Designing an antibody Fv against a Streptomyces acyl carrier protein

The target is an acyl carrier protein from an unclassified Streptomyces: MWDERFEYVLRGSLPYPDVDVEFRTDTDLRDLGLDSLGVVDLLAELEKIYRVNCMDLVLDAENLTRVGDLWQVVRRSREKQRDAAA

The starting Fv, numbered sequentially along each chain: VH: QVQLQQSGPELVRPGASVKISCKASGYTSTEIEFNWVKQRPGQGLEWIGWIFLDDGLTKYNEKFKGKATLTVDKSSSTAFMQLSSLTSEDSAVYFCATSFVGTMDYWGQGTTVTVSS VL: DIVMTQAAFSNPVTLGTSASISCRSSKSLLYRSGKIFLYWYLQRPGQSPQLLIYRASNRFSGVPDRFSGSGSGTDFALRISRVEAEDVGVYYCGQNLEDPYTFGTGTKLELK

Co-folded model of the target and the binder:
Amino acid sequence: MWDERFEYVLRGSLPYPDVDVEFRTDTDLRDLGLDSLGVVDLLAELEKIYRVNCMDLVLDAENLTRVGDLWQVVRRSREKQRDAAA
Amino acid sequence: QVQLQQSGPELVRPGASVKISCKASGYTSTEIEFNWVKQRPGQGLEWIGWIFLDDGLTKYNEKFKGKATLTVDKSSSTAFMQLSSLTSEDSAVYFCATSFVGTMDYWGQGTTVTVSS
Amino acid sequence: DIVMTQAAFSNPVTLGTSASISCRSSKSLLYRSGKIFLYWYLQRPGQSPQLLIYRASNRFSGVPDRFSGSGSGTDFALRISRVEAEDVGVYYCGQNLEDPYTFGTGTKLELK
């Protein structure tokens, strides 16, 4: 579903990196060791890498607890940005 | 294995246009950002702009607006750059590059454009 | 635009010794995520640039461990231990913190 860049950024943001950890859509971000500040920092990096602004969708999102939720915020932010530029 | 293959050298007249290509292979996804970079003989590197393969969203360096036009063909994983109204200042090697951990992580071999007077 | 400043030539070095190449940015490259958006590239004669170091200090895949990057904020260095003949070329620093992306003018590594 997501690409290698997403996984690379996510692994680089973990407090205790483990190259053998397999990420699933339902993987809980807290189980990876990310607290609220860690998720904010991760989102900031993803915004930079994917050239998006996620803030509006983060404010609308009810749960950013899973890896899949994070990826969907990035994807929807790109779609929103593309639509505004058209 | 990520590879970028650019189209061959171009010899063109002043005032003409040229379109060069960059084909990406070895990706498993269409989340590919292509960057274009200019290098004049004996000079450094200038960023021209980027384009996303999956939706065509672009950003240009203001210096190249009106000169360069970036497009993509998603089905062939190919990016294109058209240079218009060519002058001797446009004679350069043009590189494409794709992002992985940054923006210009894998580079094509370069395409030499020569504008003859 | 963020200006990236490099000297045109390194101090000449003997094969097997170390070299250091400096880069200075006109603005801090520290992003709010805590990451520094500074990159090092090598362009060997007649070749395309290749990425060596990303985010100031991380070696890209396949880059020998004799290459290391350091620095903070606005002052950065690329260090090459045990310089080899294949290390000859022009080294560029670059930033992608802000558009337009910009590069230094390049530093040519010279051997004695």
């Amino acid at each position: 579903m997501w690409d290698e860049r997403f996984e690379y950024v996510l692994r680089g943001s973990l407090p205790y990196p483990d190259v053998d950890v397999e990420f699933r859509t339902d993987t809980d971000l807290r189980d990876l060791g990310l607290d609220s500040l860690g998720v904010v920092d991760l989102l900031a990096e993803l915004e930079k890498i994917y050239r998006v602004n996620c803030m509006d969708l983060v404010l609308d999102a009810e749960n950013l607890t899973r890896v899949g939720d994070l990826w969907q915020v990035v994807r929807r932010s790109r779609e929103k940005q593309r639509d505004a530029a058209a | 294995q990520v590879q970028l293959q650019q189209s061959g050298p171009e010899l063109v007249r002043p005032g003409a246009s040229v379109k060069i290509s960059c084909k990406a292979s070895g990706y498993t996804s269409t989340e590919i950002e292509f960057n274009w970079v200019k290098q004049r003989p004996g000079q450094g590197l200038e960023w021209i702009g980027w384009i996303f393969l999956d939706d065509g969203l672009t950003k240009y360096n203001e210096k190249f607006k009106g000169k360069a036009t970036l497009t993509v063909d998603k089905s062939s994983s190919t990016a294109f750059m058209q240079l218009s109204s060519l002058t001797s200042e446009d004679s350069a090697v043009y590189f494409c590059a794709t992002s992985f951990v940054g923006t210009m992580d894998y580079w094509g071999q370069g395409t030499t454009v020569t504008v003859s007077s | 635009d963020i200006v990236m400043t490099q000297a045109a030539f390194s101090n000449p070095v003997t094969l097997g010794t170390s070299a250091s190449i400096s880069c200075r940015s006109s603005k801090s490259l520290l992003y709010r995520s805590g990451k520094i958006f500074l990159y090092w590239y090598l362009q060997r004669p007649g070749q395309s640039p290749q990425l060596l170091i990303y985010r100031a200090s991380n070696r890209f895949s396949g880059v020998p461990d004799r290459f290391s990057g350091s620095g903070s904020g606005t002052d950065f260095a690329l260090r090459i231990s045990r310089v080899e003949a294949e290390d000859v070329g022009v080294y560029y620093c670059g930033q992608n913190l802000e558009d337009p992306y910009t590069f230094g003018t390049g530093t040519k590594l010279e051997l004695k």

All structures and binding outcomes here are computed predictions, and none comes from an experiment.

Q: The first candidate changes VH Glu31 to Asp and VH Phe52 to Arg. Glu31 touches target Asp3 and Arg5, and Phe52 rests against target Arg51 and Arg78. Does the Fv become less sticky?

A: No, it is predicted to be about equally sticky, so the starting design remains the parent. Asp31 forms salt bridges with target Arg5 and Arg78, while Arg52 hydrogen-bonds to target Gln81 but sits near Arg78 and Arg82. Attraction and repulsion may cancel.

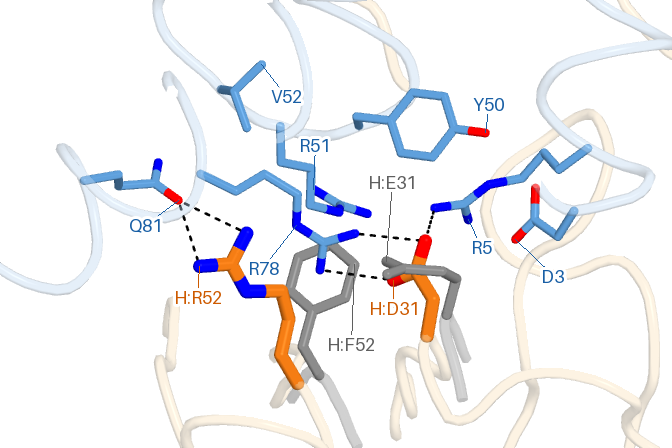
VH Glu31 to Asp and Phe52 to Arg, with old side chains gray, new ones orange, and target residues including Arg5, Arg78 and Gln81 blue. Each close-up shows one of several predicted models, with close polar atoms joined by dashes; the text follows the consensus of the predictions, so the two can differ.

Q: VL Arg32 lies against target Ala44 and pairs with Glu47, while VL Asp99 grazes target Arg51. Do Arg32 to Lys and Asp99 to Tyr make a better binder?

A: No, the predicted binding is poorer. No reliable pose emerges to explain why, and either substitution could be responsible.

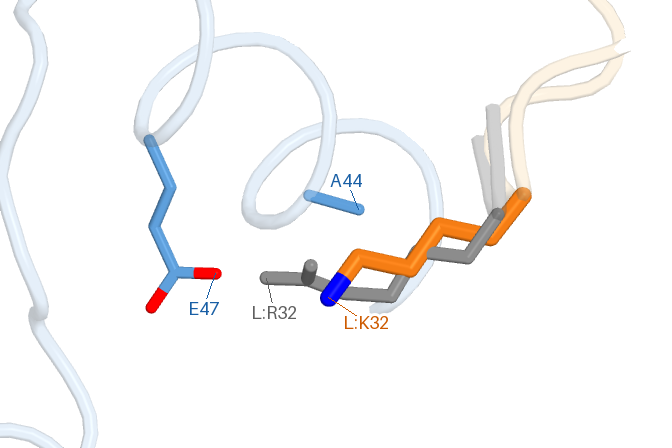
VL Arg32 to Lys beside target Ala44 and Glu47.

Q: Should I expect VH Phe52 to Trp, enlarging the ring that meets target Arg51 and Arg78, to leave binding intact or change it?

A: Expect a change for the worse. The complex cannot be modelled with confidence, but tryptophan may be too bulky and rigid to fit against the two arginines.

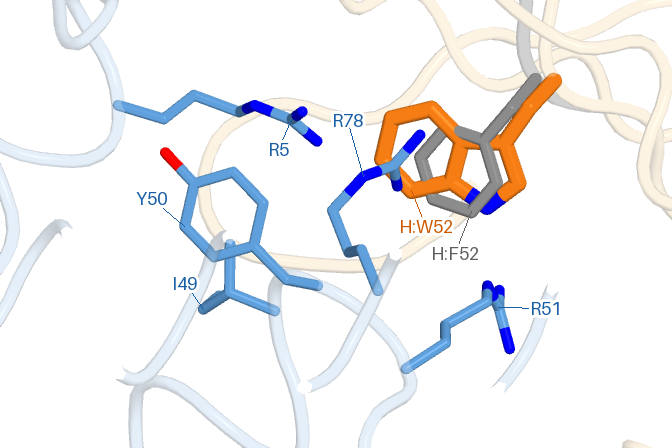
VH Phe52 to Trp near target Arg51 and Arg78.

Q: VL Arg32 pairs with target Glu47, and VL Tyr101 both leans on and hydrogen-bonds to target Arg51. With Arg32 to Asn and Tyr101 to Pro, is the Fv less sticky?

A: Yes, far less in the prediction, and its placement is uncertain. Asparagine lacks the charge and proline the aromatic ring and hydroxyl, so two anchors may disappear together.

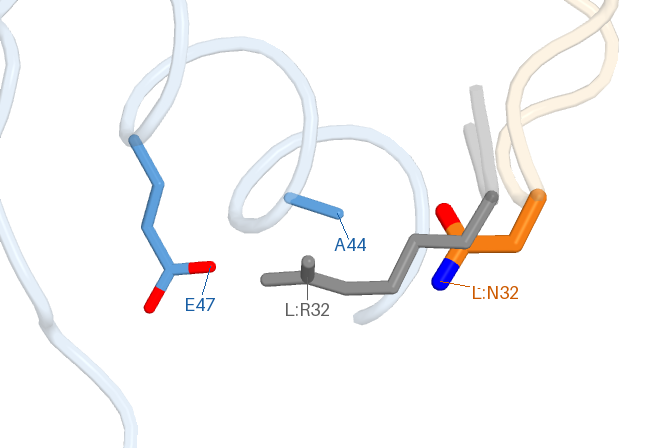
VL Arg32 to Asn beside target Ala44 and Glu47.

Q: VL Tyr31 hydrogen-bonds to the backbone of target Ala44 and nestles against Ala44 and Lys48. Does Tyr31 to Glu improve on the parent?

A: No, it is a poorer predicted binder, without a dependable pose. Glutamate might attract the lysine, but it probably replaces neither the ring's surface nor the hydroxyl's role as a hydrogen-bond donor.

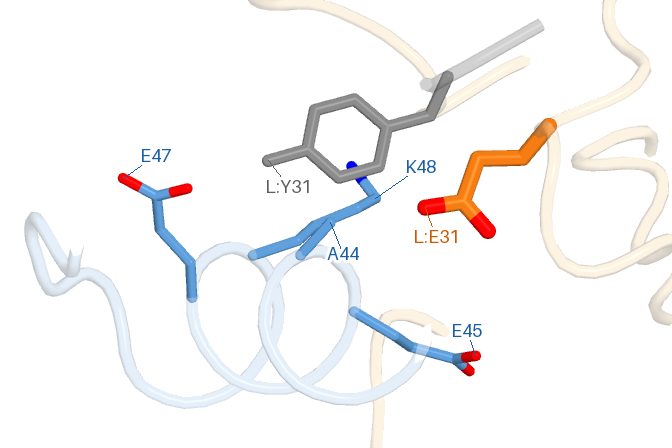
VL Tyr31 to Glu among target Ala44, Glu45, Glu47 and Lys48.

Q: VH Asp54 forms a salt bridge with target Arg78, as VL Arg32 does with target Glu47. Do Asp54 to Glu and Arg32 to Asn leave binding intact?

A: No, predicted binding becomes much worse. The new contacts are unresolved. Removing one charge and shifting another could disturb both bridges, though the effects cannot be separated.

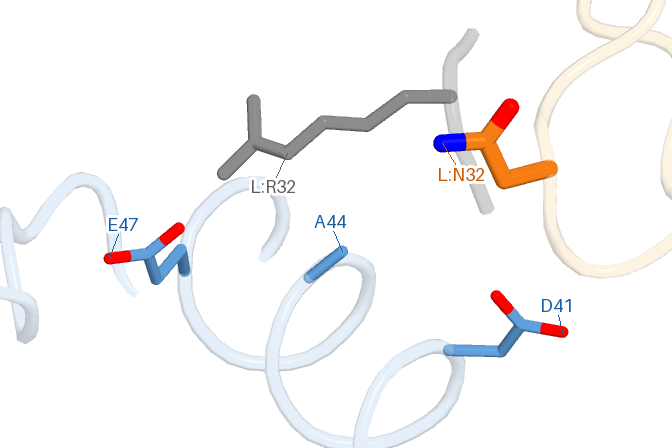
VL Arg32 to Asn near target Asp41, Ala44 and Glu47.

Q: VH Glu33 lies along target Arg51 and forms a salt bridge with it. Does Glu33 to Tyr loosen the Fv's hold?

A: Yes, the computed hold is weaker. There is no trustworthy pose, but the arginine likely needs a negative partner here, which tyrosine cannot supply.

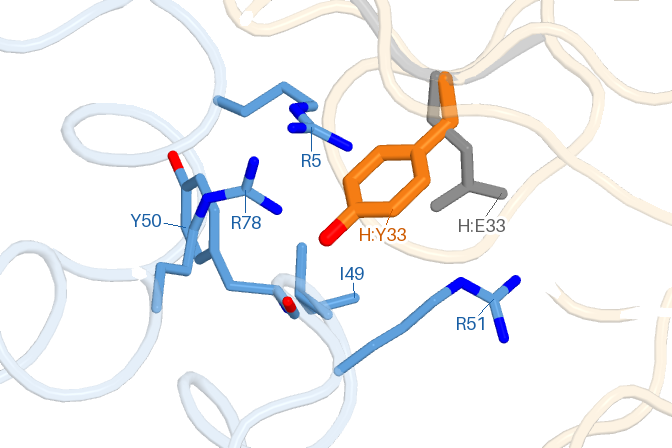
VH Glu33 to Tyr, laid onto the parent's pose, near target Arg5, Arg51 and Arg78.

Q: VH Glu31 sits against the like-charged target Asp3 and makes a backbone hydrogen bond with Arg5. Is the Glu31 to Tyr candidate a better binder?

A: No, it is predicted to be on par, and the parent stays. Tyrosine rests on target Asp3 and Trp71, while VH Ser99 loses its hydrogen bond to target Arg5. That loss may offset the relief from repulsion.

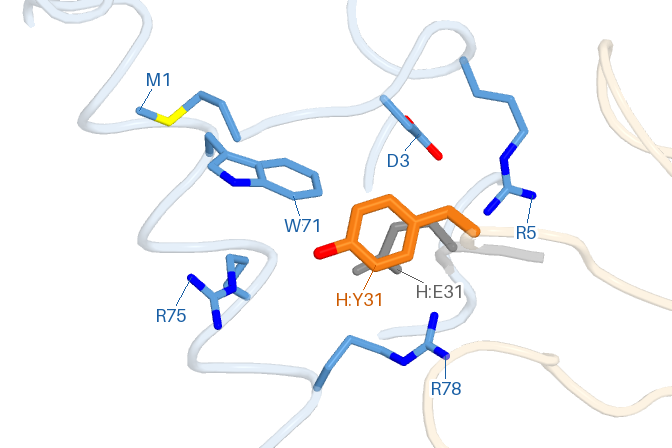
VH Glu31 to Tyr near target Asp3, Arg5 and Trp71.

Q: VL Phe37 presses against target Lys48. Should I expect Phe37 to Glu to change binding?

A: Yes, predicted binding improves, and this candidate becomes the parent. Glu37 still touches Lys48, and an acid plausibly suits that positive neighbour, although no salt bridge appears and target Glu45 is close. VL Ser33 gains a hydrogen bond to Glu45 but leaves target Ala44, and VL Leu97 loses its backbone bond to Lys48.

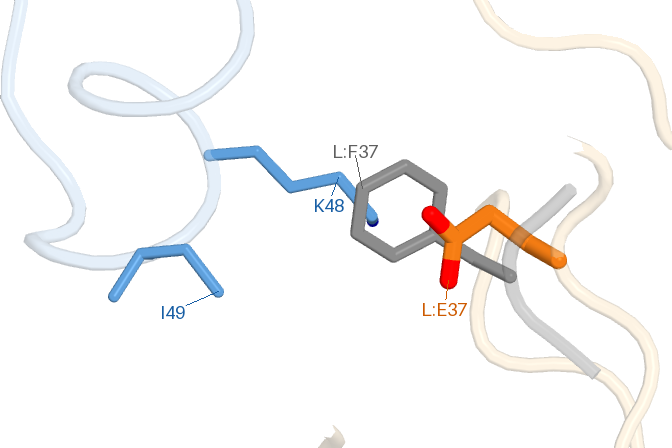
VL Phe37 to Glu beside target Lys48 and Ile49.

Q: VH Asp105 has no consistent contact with the target. Does Asp105 to Asn make the Fv less sticky?

A: No, modelled stickiness is about the same, and the substitution is not kept. Asn105 also stays off the target, which probably explains the tolerance. Elsewhere, VH Val101 picks up target Arg5 and VL Tyr54 loses its packing against target Tyr8.

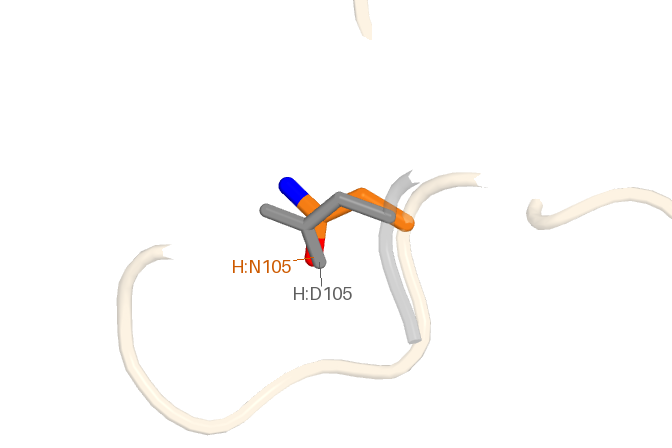
VH Asp105 to Asn, with no target residue near enough to draw.

Q: VH Asp55 pairs with target Arg78 and touches Arg82. Is the Asp55 to Tyr version better than the parent?

A: No, it is predicted to bind more poorly. Tyrosine keeps the Arg82 contact but loses the bridge, and VH Phe52 slips off Arg78. VH Glu31 now pairs with that arginine, apparently without making up for the missing acid.

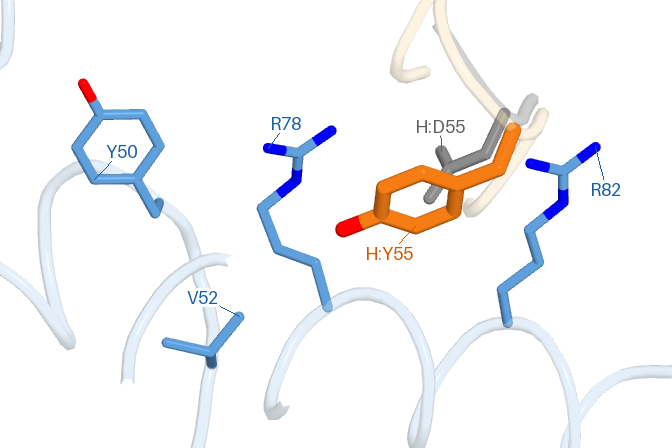
VH Asp55 to Tyr near target Arg78 and Arg82.

Q: VL Arg32 contacts target Ala44 and Glu47. Does Arg32 to Ile, on its own, leave binding intact?

A: No, computed binding worsens. Isoleucine preserves the Ala44 contact but cannot pair with Glu47, which points to the salt bridge as the valuable part.

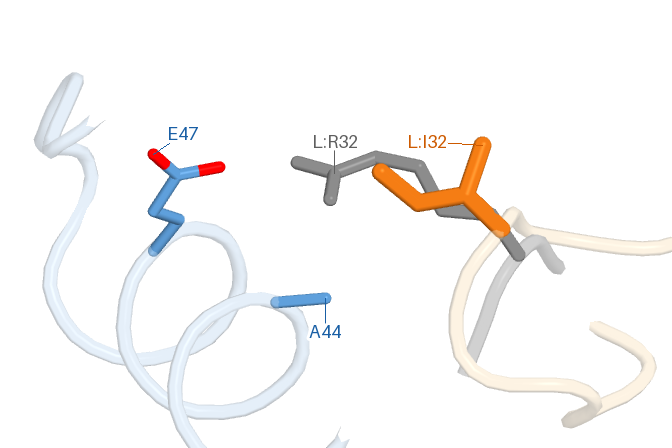
VL Arg32 to Ile beside target Ala44 and Glu47.

Q: In the current parent, VH Glu31 rests on target Asp3 and VH Gly102 only brushes target Arg5. With Glu31 to Thr and Gly102 to Ala, is the Fv less sticky?

A: No, it is predicted to be stickier, and both substitutions carry forward. Thr31 touches target Asp3 and Tyr50, hydrogen-bonds to Asp3 and makes a backbone bond with Arg5. Ala102 has no lasting contact. VH Ser29, Asp54 and Ser99 gain interactions with target Asp3, Arg78 and Arg5, respectively. A small hydrogen-bond donor plausibly suits Asp3 better than an acid does, but alanine could also help by shaping its loop.

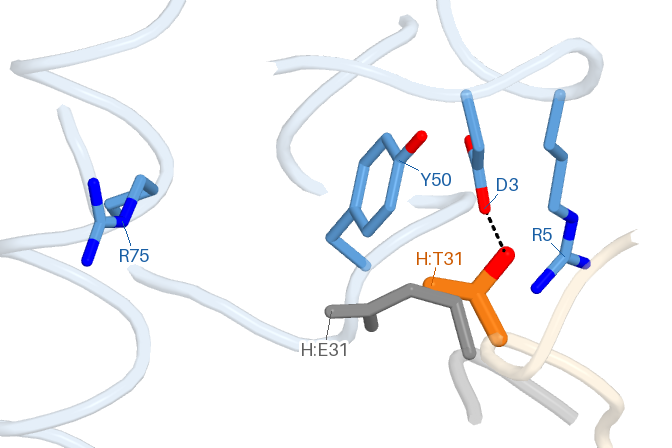
VH Glu31 to Thr near target Asp3, Arg5 and Tyr50.

Q: VH Phe52 meets target Arg51 and Arg78, and VL Asn96 makes a backbone hydrogen bond with target Lys48. Do Phe52 to His and Asn96 to Val give a better binder?

A: No, a poorer one by prediction. His52 still touches Arg51 and hydrogen-bonds to Arg78, and Val96 keeps the backbone bond. VL Leu97 regains its bond to Lys48, while VH Thr31 leaves target Tyr50. These contacts do not clearly explain the decline.

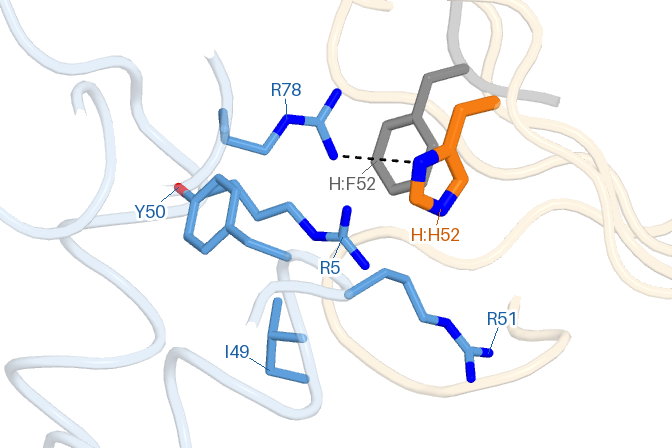
VH Phe52 to His near target Tyr50, Arg51 and Arg78.

Q: VL Phe60 makes no regular contact with the target. Should I expect Phe60 to His to alter binding?

A: Expect it to stay essentially intact. Histidine likewise makes no stable contact, so the position probably matters little to the interface. The parent is unchanged.

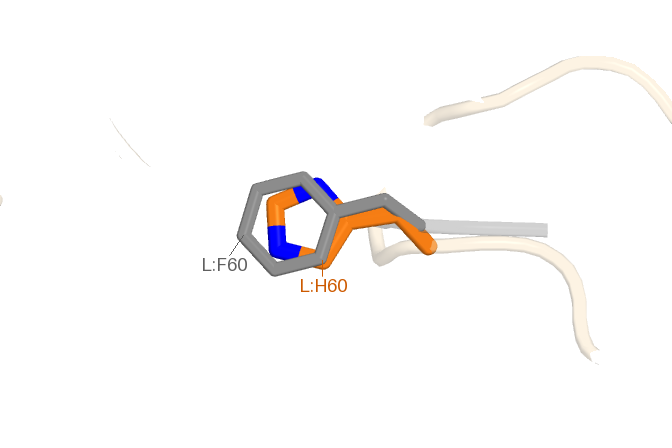
VL Phe60 to His, with no target residue near enough to draw.

Q: VL Arg32 lies on target Ala44 and bridges to Glu47. Does Arg32 to Met make the Fv less sticky?

A: Yes, the predicted grip weakens. Methionine keeps only the Ala44 contact, and VH Thr31 loses its backbone bond with target Arg5. As with isoleucine, a hydrophobic side chain seems unable to stand in for the salt bridge.

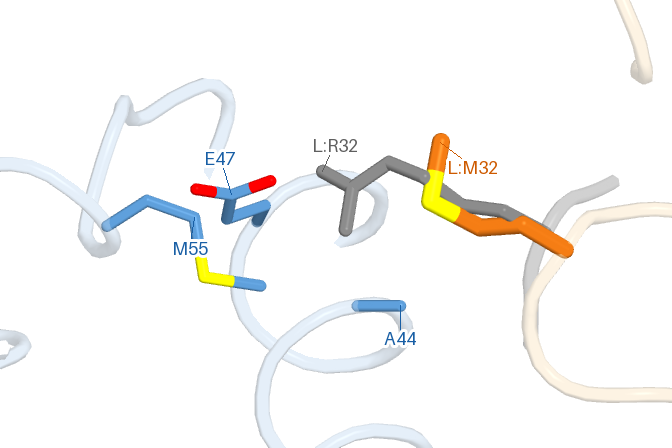
VL Arg32 to Met near target Ala44, Glu47 and Met55.

Q: Does VH Phe52 to Met, replacing the ring against target Arg51 and Arg78, make a better binder?

A: No, the two are computed to be about level, and Phe52 stays. Methionine only skims target Arg5 and Arg78, and VL Asp99 loses a salt bridge it makes with target Arg51 in the parent. The contacts leave this tolerance unexplained.

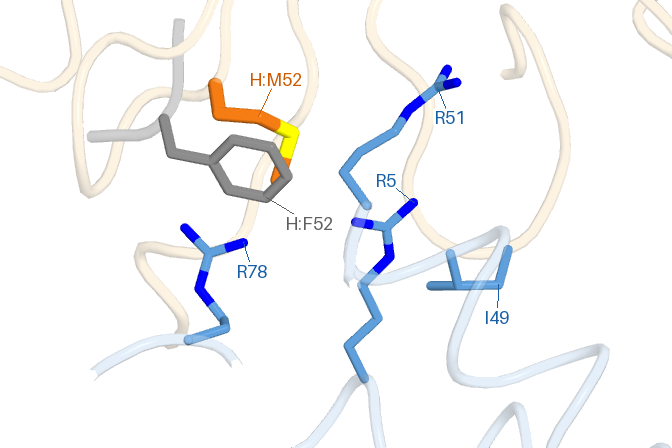
VH Phe52 to Met near target Arg5, Arg51 and Arg78.

Q: VH Thr103, in CDR-H3, has no persistent target contact. Does Thr103 to Ile leave binding intact or change it?

A: It changes predicted binding for the better and is kept. Ile103 does not engage the target either. VH Ser29 leaves target Asp3 and takes over from VH Thr28 in hydrogen-bonding to target Glu4. VH Thr31 settles against target Arg5, and VH Asp54 nears the like-charged Asp3. The benefit may be indirect, through loop positioning.

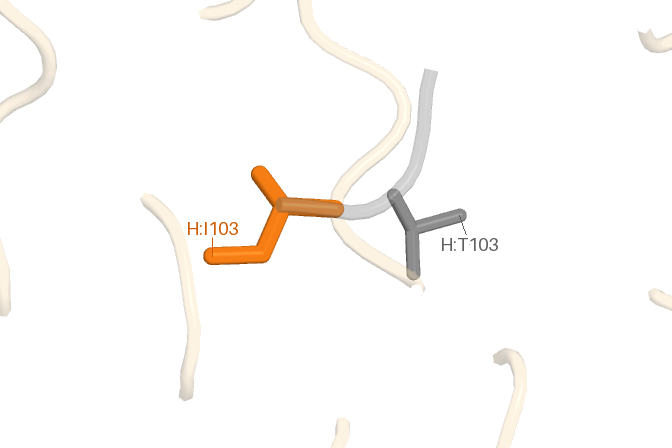
VH Thr103 to Ile, with no target residue near enough to draw.

The best design combines VH Glu31 to Thr, Gly102 to Ala and Thr103 to Ile with VL Phe37 to Glu. It has a confidently modelled interface and is predicted to bind far better than the start: VH: QVQLQQSGPELVRPGASVKISCKASGYTSTTIEFNWVKQRPGQGLEWIGWIFLDDGLTKYNEKFKGKATLTVDKSSSTAFMQLSSLTSEDSAVYFCATSFVAIMDYWGQGTTVTVSS VL: DIVMTQAAFSNPVTLGTSASISCRSSKSLLYRSGKIELYWYLQRPGQSPQLLIYRASNRFSGVPDRFSGSGSGTDFALRISRVEAEDVGVYYCGQNLEDPYTFGTGTKLELK

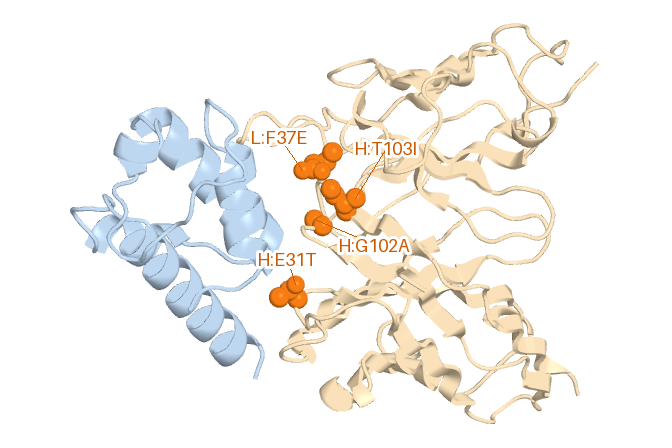
The final complex, with the target pale blue, the Fv pale orange and the substituted side chains as orange spheres.

For this target, the predictions favor acidic side chains facing its arginines. In the final model, VH Glu33 and VL Asp99 pair with target Arg51, VH Asp55 with target Arg78 and Arg82, and VH Asp54 with target Arg5. Along the target helix bearing Ala44, Glu47 and Lys48, they favor arginine at VL 32 for its salt bridge, tyrosine at VL 31 for its ring and hydroxyl, and glutamate over phenylalanine at VL 37.

Packing completes the interface, with VH Trp50 and Phe52 against target Arg51, and the untested VH Phe100 and Val101 against target Arg5 and Tyr8. Threonine at VH 31 together with alanine at VH 102 is favored, as is isoleucine at VH 103, so residues without direct contacts deserve attention too. The predictions argue against trading the salt bridges of VH Glu33, VH Asp55 or VL Arg32 for neutral bulk, placing glutamate at VL 31, or enlarging VH Phe52 to tryptophan.